Designing a minibinder for a Streptomyces DUF1048 protein

The target is a DUF1048 domain-containing protein from Streptomyces.

Target sequence: MGIQDIIEGKKQWRAHTARVKALPPDYRIVYKEMQKYLFKVGPIDLPDGPLLPGIVDFFETGAAAGKGVLELIGNDVAAFCDDLIKDAPTHADVYQASLNGGPGTAVK

Starting binder: SDLEDDKNFLQLQFLKLVNKSIMKIIPILKKNGVRAARKAIPFVARELRKEAQKVAKKVTGDNKILAKMADELIDQAVDMMRSRAESFLANQ

A model of the two together, with the target as the first chain:
Amino acid sequence: MGIQDIIEGKKQWRAHTARVKALPPDYRIVYKEMQKYLFKVGPIDLPDGPLLPGIVDFFETGAAAGKGVLELIGNDVAAFCDDLIKDAPTHADVYQASLNGGPGTAVK
Amino acid sequence: SDLEDDKNFLQLQFLKLVNKSIMKIIPILKKNGVRAARKAIPFVARELRKEAQKVAKKVTGDNKILAKMADELIDQAVDMMRSRAESFLANQ
Repeated sequence: MGIQDIIEGKKQWRAHTARVKALPPDYRIVYKEMQKYLFKVGPIDLPDGPLLPGIVDFFETGAAAGKGVLELIGNDVAAFCDDLIKDAPTHADVYQASLNGGPGTAVK
Repeated sequence: SDLEDDKNFLQLQFLKLVNKSIMKIIPILKKNGVRAARKAIPFVARELRKEAQKVAKKVTGDNKILAKMADELIDQAVDMMRSRAESFLANQ
């Protein structure tokens, strides 16, 4: 990982956090709780995948529709996050796929 | 805060390194079996720590508070790599 990748990644992260800071206050609080939970879980695609940006997309849409954040996700942040990731490949799934022949290889 | 945002960015970079490190064990497991792969874990863990320290230095710069957070996050990343690798190998 070179310094240019870090500079670009940090720029992208700052742009992401700016989107979060622009959310209404109730949405910002819930997003931070979701992010904290997801960082603890550490799903395999968290750093490079669409999960965190997708949550912000969803929140921006709900806020634009005049919905409260708890109306949108319910009152159990962890349960909502678990549902978001329940069908995604786990770390073990990815490692197993690599062992079985790597990306694009049929599992047999 | 900016400090918390920088910490979270560092956590994301270390999660990438954890996954990349475990992927290095997979060819050893495939070619040489579980015992050889398990023996590789300490070497891969040392390599992960070195790489994480390089990334941390680039991200933290002169920020001593963030550097201390990075040290703790590096320890957590190495522990995560070992735990995930051992768990995966135990199921093979």

All structures and binding outcomes here are predictions from modeled complexes, not measurements.

Does D6E/L12V/L15Y/V55W make the starting binder, our first working design, a weaker binder?

Prediction: Yes, far weaker. E6 forms salt bridges with target K10 and R14, Y15 hydrogen-bonds to the target's P43 backbone, and W55 reaches target I6. But shortening binder L12 in helix 1 gives up target L46. Any of these mutations could be responsible, so the working design stays.

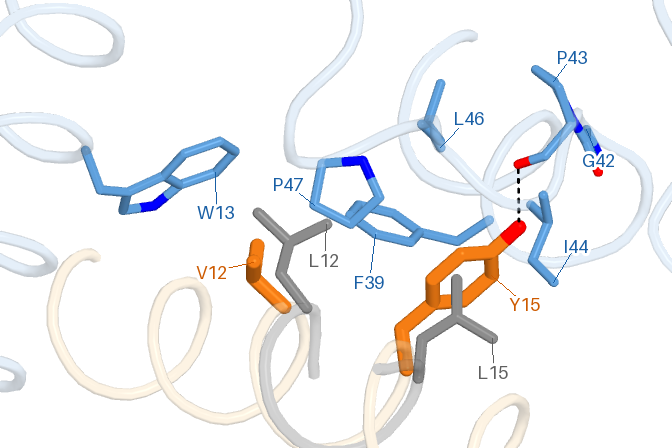
L15Y and L12V near target W13, F39, L46 and P47, with old side chains gray, new ones orange and target residues blue. The close-ups each come from a single predicted structure, whose polar contacts are dashed; the description keeps to bonds found in a majority of the models.

Which binds more strongly, F9Y or the working design?

Prediction: Neither; they look equivalent. Binder F9 lies against target I6, G9, K10 and W13. Tyrosine keeps an aromatic ring there and adds hydrogen bonds to the I6 and K10 backbone, while binder L15 loses target L46 and P47. We keep F9.

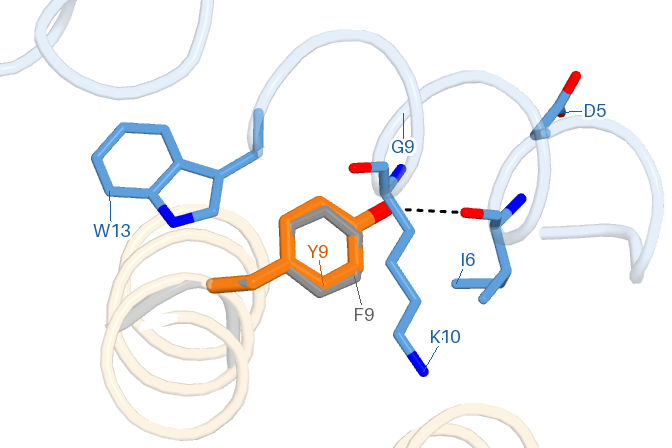
F9Y beside target I6, G9, K10 and W13.

Would D5E/L12M disrupt binding?

Prediction: No, binding looks undisturbed. The longer E5 adds a salt bridge to target R14. M12, flexible and still hydrophobic, preserves leucine's contacts with target W13, F39, L46 and P47 and reaches Q35. Neither is adopted.

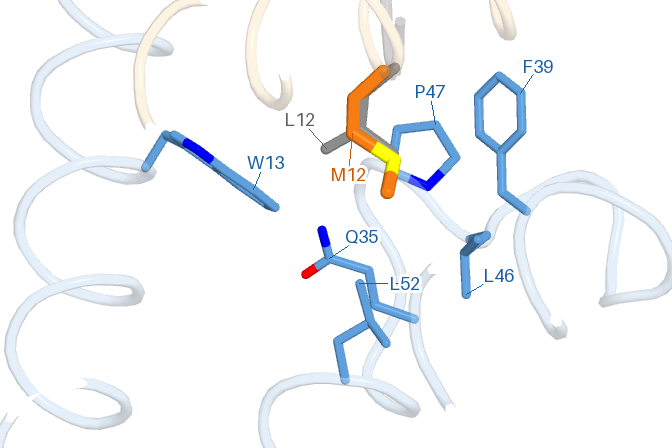
L12M among target W13, Q35, F39, L46 and P47.

Might Q13L/F14L weaken the binder?

Prediction: No, it binds more strongly. Binder Q13 only grazes target M1, whereas leucine settles against it, a sensible pairing of nonpolar side chains. Position 14 has no lasting target contact before or after. We cannot divide the credit, and both mutations enter the working design.

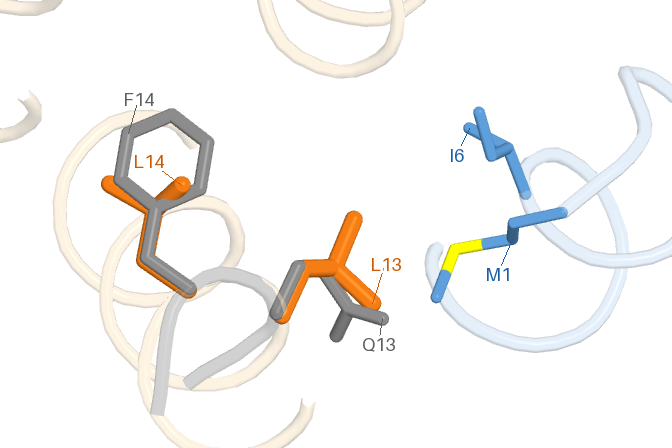
Q13L and F14L, with target M1 and I6.

Rank F88L against the working design: which binds more strongly?

Prediction: The candidate appears stronger. In helix 3, binder F88 touches target A92, Y95 and Q96; leucine retains only A92. Meanwhile binder I22 shifts to target H91, and binder M23 and I26 reach V94. Removing the bulky ring may let this target helix sit better against helix 1. F88L is carried forward.

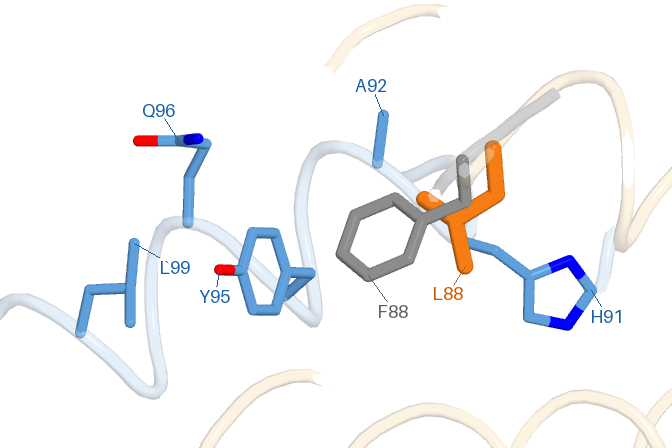
F88L near target H91, A92, Y95 and Q96.

Would I65E upset binding?

Prediction: No, binding appears unchanged. Position 65 in helix 3 makes no steady target contact as either residue, so the new charge has no evident partner there. We keep I65.

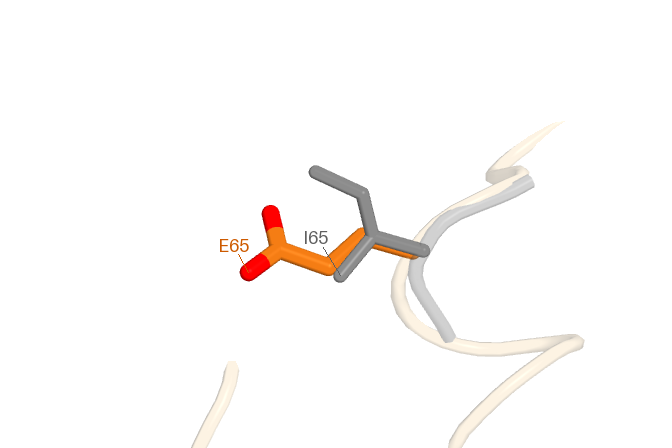
I65E, with no target residue close enough to show.

Is the binder weaker with K30A?

Prediction: Not weaker, just equivalent. Binder K30 touches target S98 and L99 and hydrogen-bonds to the S98 backbone. Alanine trades these for contact with target Y95, suggesting that the lysine is dispensable. The working design stays.

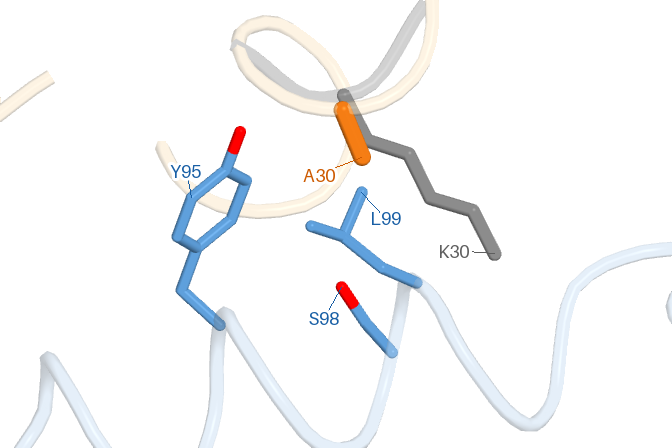
K30A near target Y95, S98 and L99.

Which holds the target more tightly, D5E/D6E/N8H/L15A or the working design?

Prediction: The working design does. Both glutamates add salt bridges to target R14, and H8 exchanges target F39 for a hydrogen bond to Q35. A15 also loses F39, touching P47 instead. The added polar contacts may not repay the lost hydrophobic cover, though no mutation is isolated.

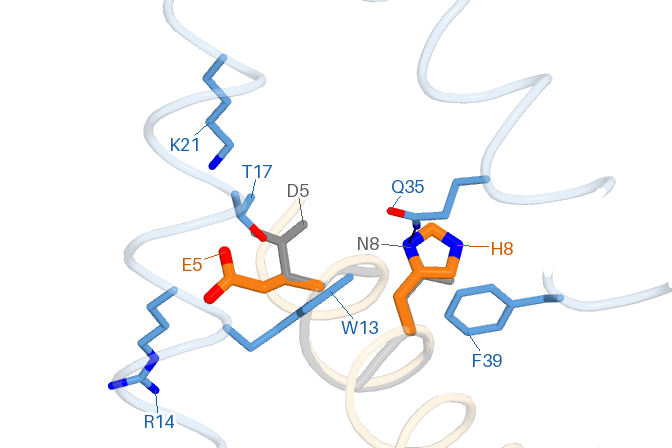
D5E and N8H with target W13, R14, K21, Q35 and F39.

Does I22V/T60A interfere with binding?

Prediction: No, binding looks much the same. Valine, a methylene smaller than isoleucine, still meets target H91, and position 60 in helix 2 has no steady target contact either way. We keep the working design.

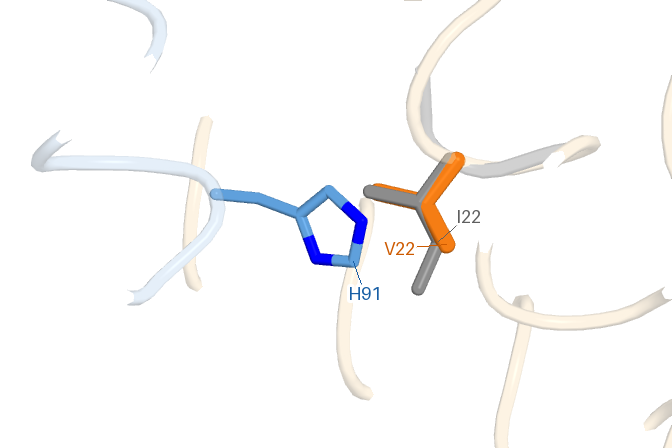
I22V against target H91.

Could F9W/Q11I make this a weaker binder?

Prediction: No, only a comparable one. W9 retains target G9, K10 and W13 but loses I6, while I11 touches target F39 as glutamine does. The larger ring and greasier neighbor bring no net gain and are not adopted.

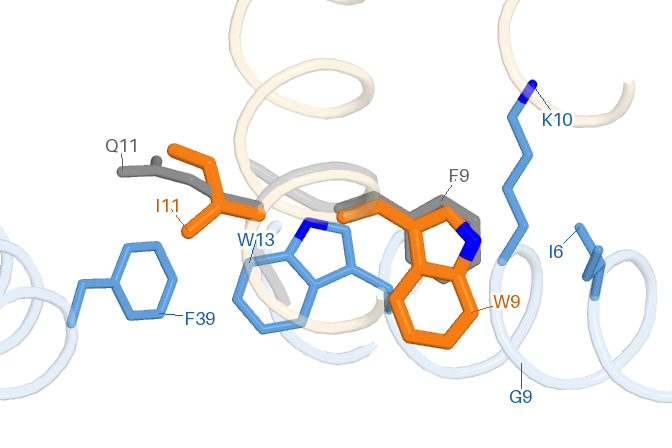
F9W and Q11I with target G9, K10, W13 and F39.

Set I22V/I28V/K30A/R84K against the working design: which binds more strongly?

Prediction: The candidate looks stronger. V22 keeps target H91, A30 moves to Y95, and position 28 has no steady target contact. K84 preserves arginine's hydrogen bonds to the target's V41 and G42 backbone but drops K40. Binder L15 moves from target F39 to G42, L46 and P47, perhaps a better seat. I22V and K30A were neutral in earlier candidates, so the gain may come from the other mutations or from the combination. All four are carried forward.

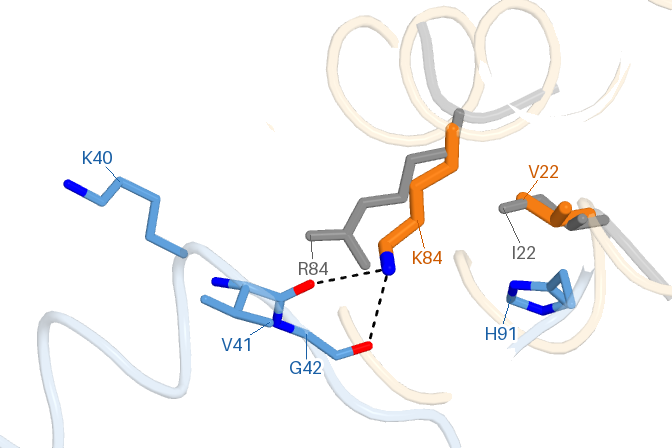
R84K and I22V with target K40, V41, G42 and H91.

Would K24A disrupt binding?

Prediction: No, binding seems unaffected. Although it lies in helix 1 with many interface residues, position 24 does not steadily engage the target as lysine or alanine. K24 stays.

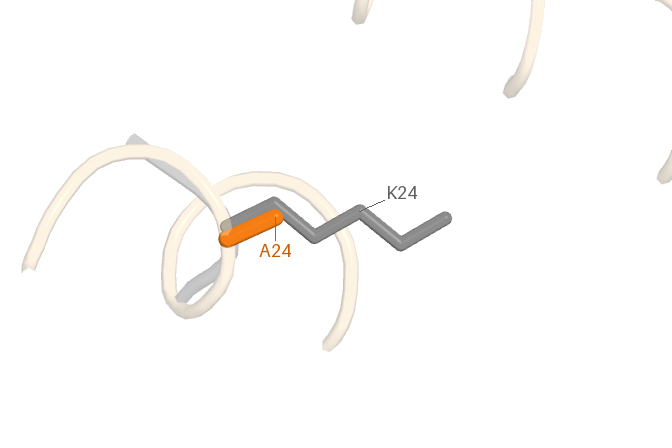
K24A, with no target residue near enough to draw.

Does L13Q/L15M leave the binder weaker?

Prediction: No, about equal. Restoring Q13 loosens the contact with target M1, while M15 keeps target L46 and exchanges G42 and P47 for F39. Unless the mutations offset each other, the leucine at 13 matters less than its earlier gain suggests. Both leucines stay.

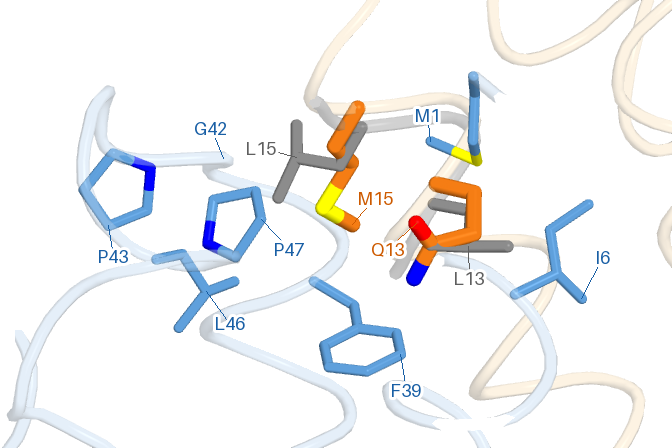
L15M and L13Q with target M1, F39, L46 and P47.

Which is the stronger binder, L12V or the working design?

Prediction: The working design, by a wide margin. Valine touches the same target residues as leucine, W13, F39 and P47, so the partners alone do not explain the loss. Being shorter and branched near the backbone, it probably fills the site less well and suits the helix less. This mutation could account for much of the first candidate's loss. We keep L12.

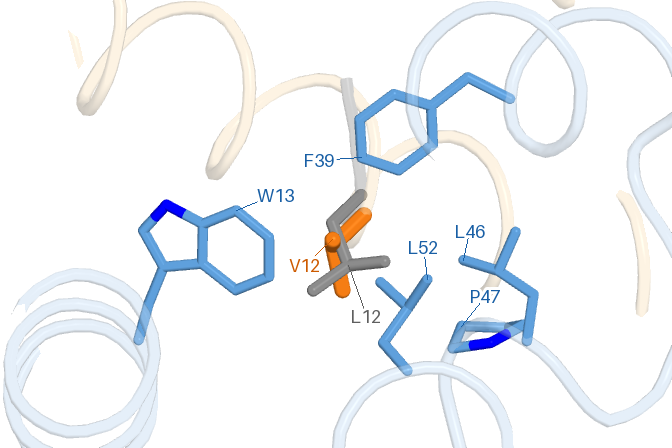
L12V among target W13, F39 and P47.

Would Q11M/L12R/L29F/K58R disturb binding?

Prediction: Yes, severely. M11 and R58 retain the old contacts, and F29 loses target Y95. R12 gains a salt bridge to target D48 and a hydrogen bond to the P47 backbone, but leaves F39. A charge in this hydrophobic site is a plausible culprit, though it is not tested alone. The working design stays.

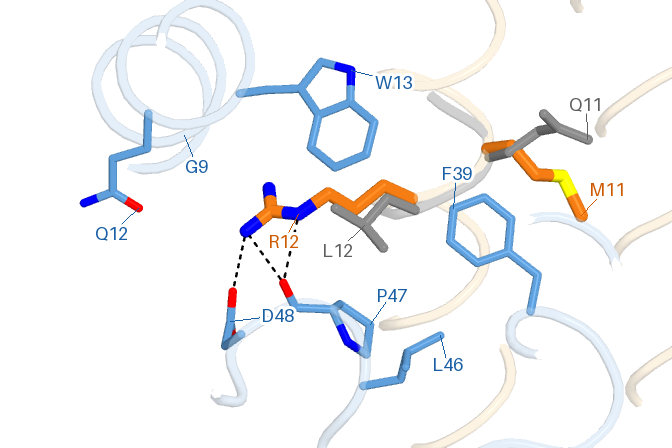
L12R and Q11M with target W13, F39, P47 and D48.

Might K54S/K58I cost the binder some strength?

Prediction: No, it looks equivalent. In helix 2, position 54 makes no steady target contact. I58 loses lysine's hydrogen bond to the target's M1 backbone but still rests against I3 and I6, suggesting that nonpolar contact suffices here. Neither is adopted.

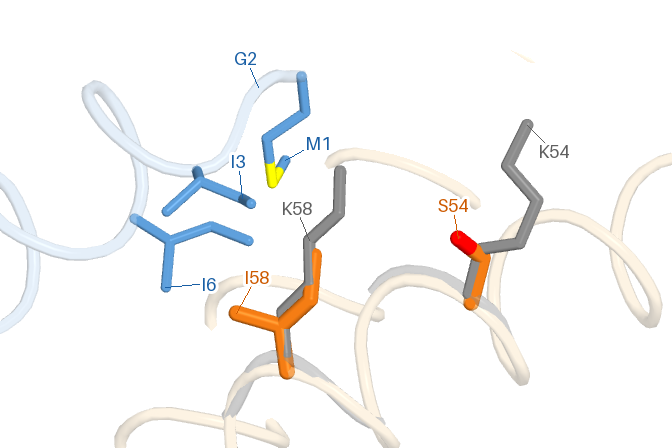
K58I and K54S with target M1, I3 and I6.

Rank I26K against the working design: which binds more tightly?

Prediction: The working design, by far. Binder I26 nestles against target H91, V94 and Y95, whereas lysine makes no steady target contact. Burying its charge there would probably be costly, and the patch loses a hydrophobic partner. We keep I26.

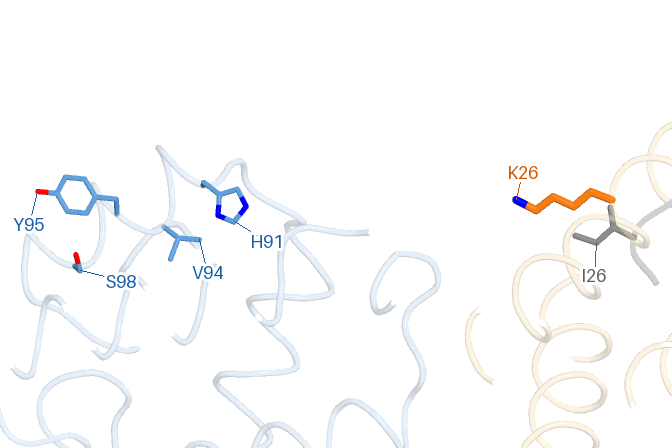
I26K near target H91, V94 and Y95.

Does Q11H disrupt binding?

Prediction: Yes, binding is weakened. Histidine touches target F39 just as glutamine does, but binder L15 loses target G42, L46 and P47. The rigid ring may unsettle this neighbor, although the contacts do not show how. Q11 stays.

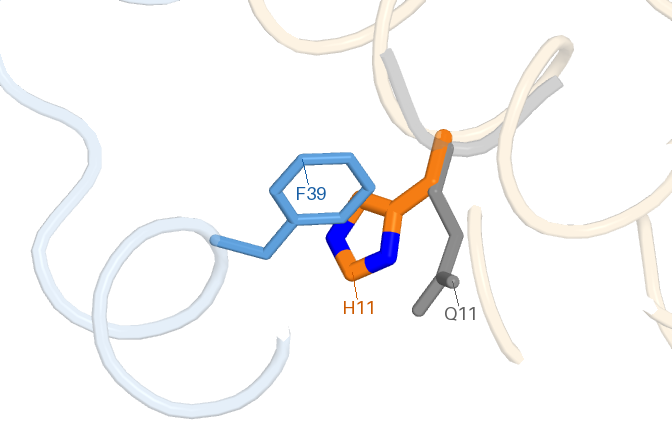
Q11H beside target F39.

Is D5P/N8D/F9M/I26M a weaker binder?

Prediction: Yes, it is weaker. P5 loses the salt bridge to target K21, M9 gives up target I6 and G9, and M26 exchanges target V94 for A92. D8 gains a salt bridge to target K32, a hydrogen bond to Q35 and contact with F39. These apparently do not compensate, though we cannot blame any single mutation. The working design stays.

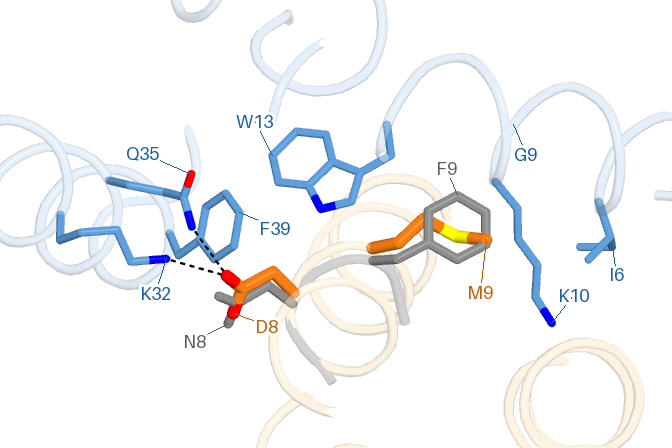
F9M and N8D with target K10, W13, K32, Q35 and F39.

The best design overall carries Q13L/F14L/I22V/I28V/K30A/R84K/F88L. It is predicted to bind far better than the start, with a confidently modeled interface.

Final binder: SDLEDDKNFLQLLLLKLVNKSVMKIIPVLAKNGVRAARKAIPFVARELRKEAQKVAKKVTGDNKILAKMADELIDQAVDMMRSKAESLLANQ

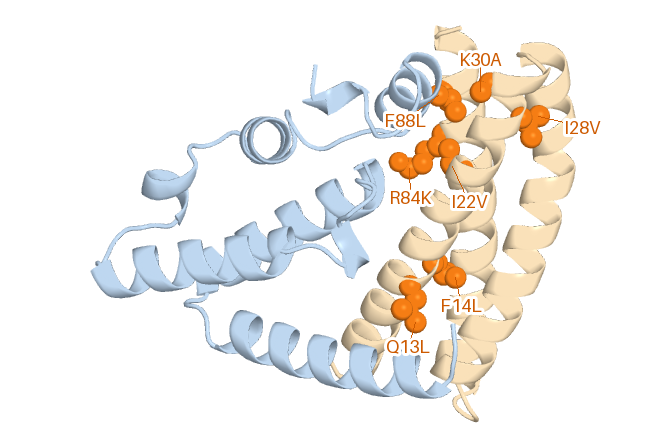
The final complex, with the target pale blue, the binder pale orange and side chains that differ from the start as orange spheres.

So what does this target want? The predictions favor hydrophobic side chains at two sites along binder helix 1. Position 12 needs a reasonably long one, leucine or perhaps methionine, against target W13, F39 and P47. Position 26 favors isoleucine against target H91, V94 and Y95. Around these, the models prefer an aromatic at 9 facing target K10 and W13, leucine or methionine at 15 near target L46, and leucine over phenylalanine at 88.

Polar contacts frame these sites in the final model. Binder D5, D6 and K16 pair with target K21, K10/R14 and D48, respectively, while binder N19 and K84 hydrogen-bond to the backbone around target G42. Binder positions 24, 54, 60 and 65 appear tolerant of the mutations tried.

The predictions argue against valine at 12, lysine at 26 and histidine at 11, and less certainly against arginine at 12 or alanine at 15. No candidate with extra salt bridges comes out ahead, so they favor preserving the hydrophobic fit over adding charge pairs.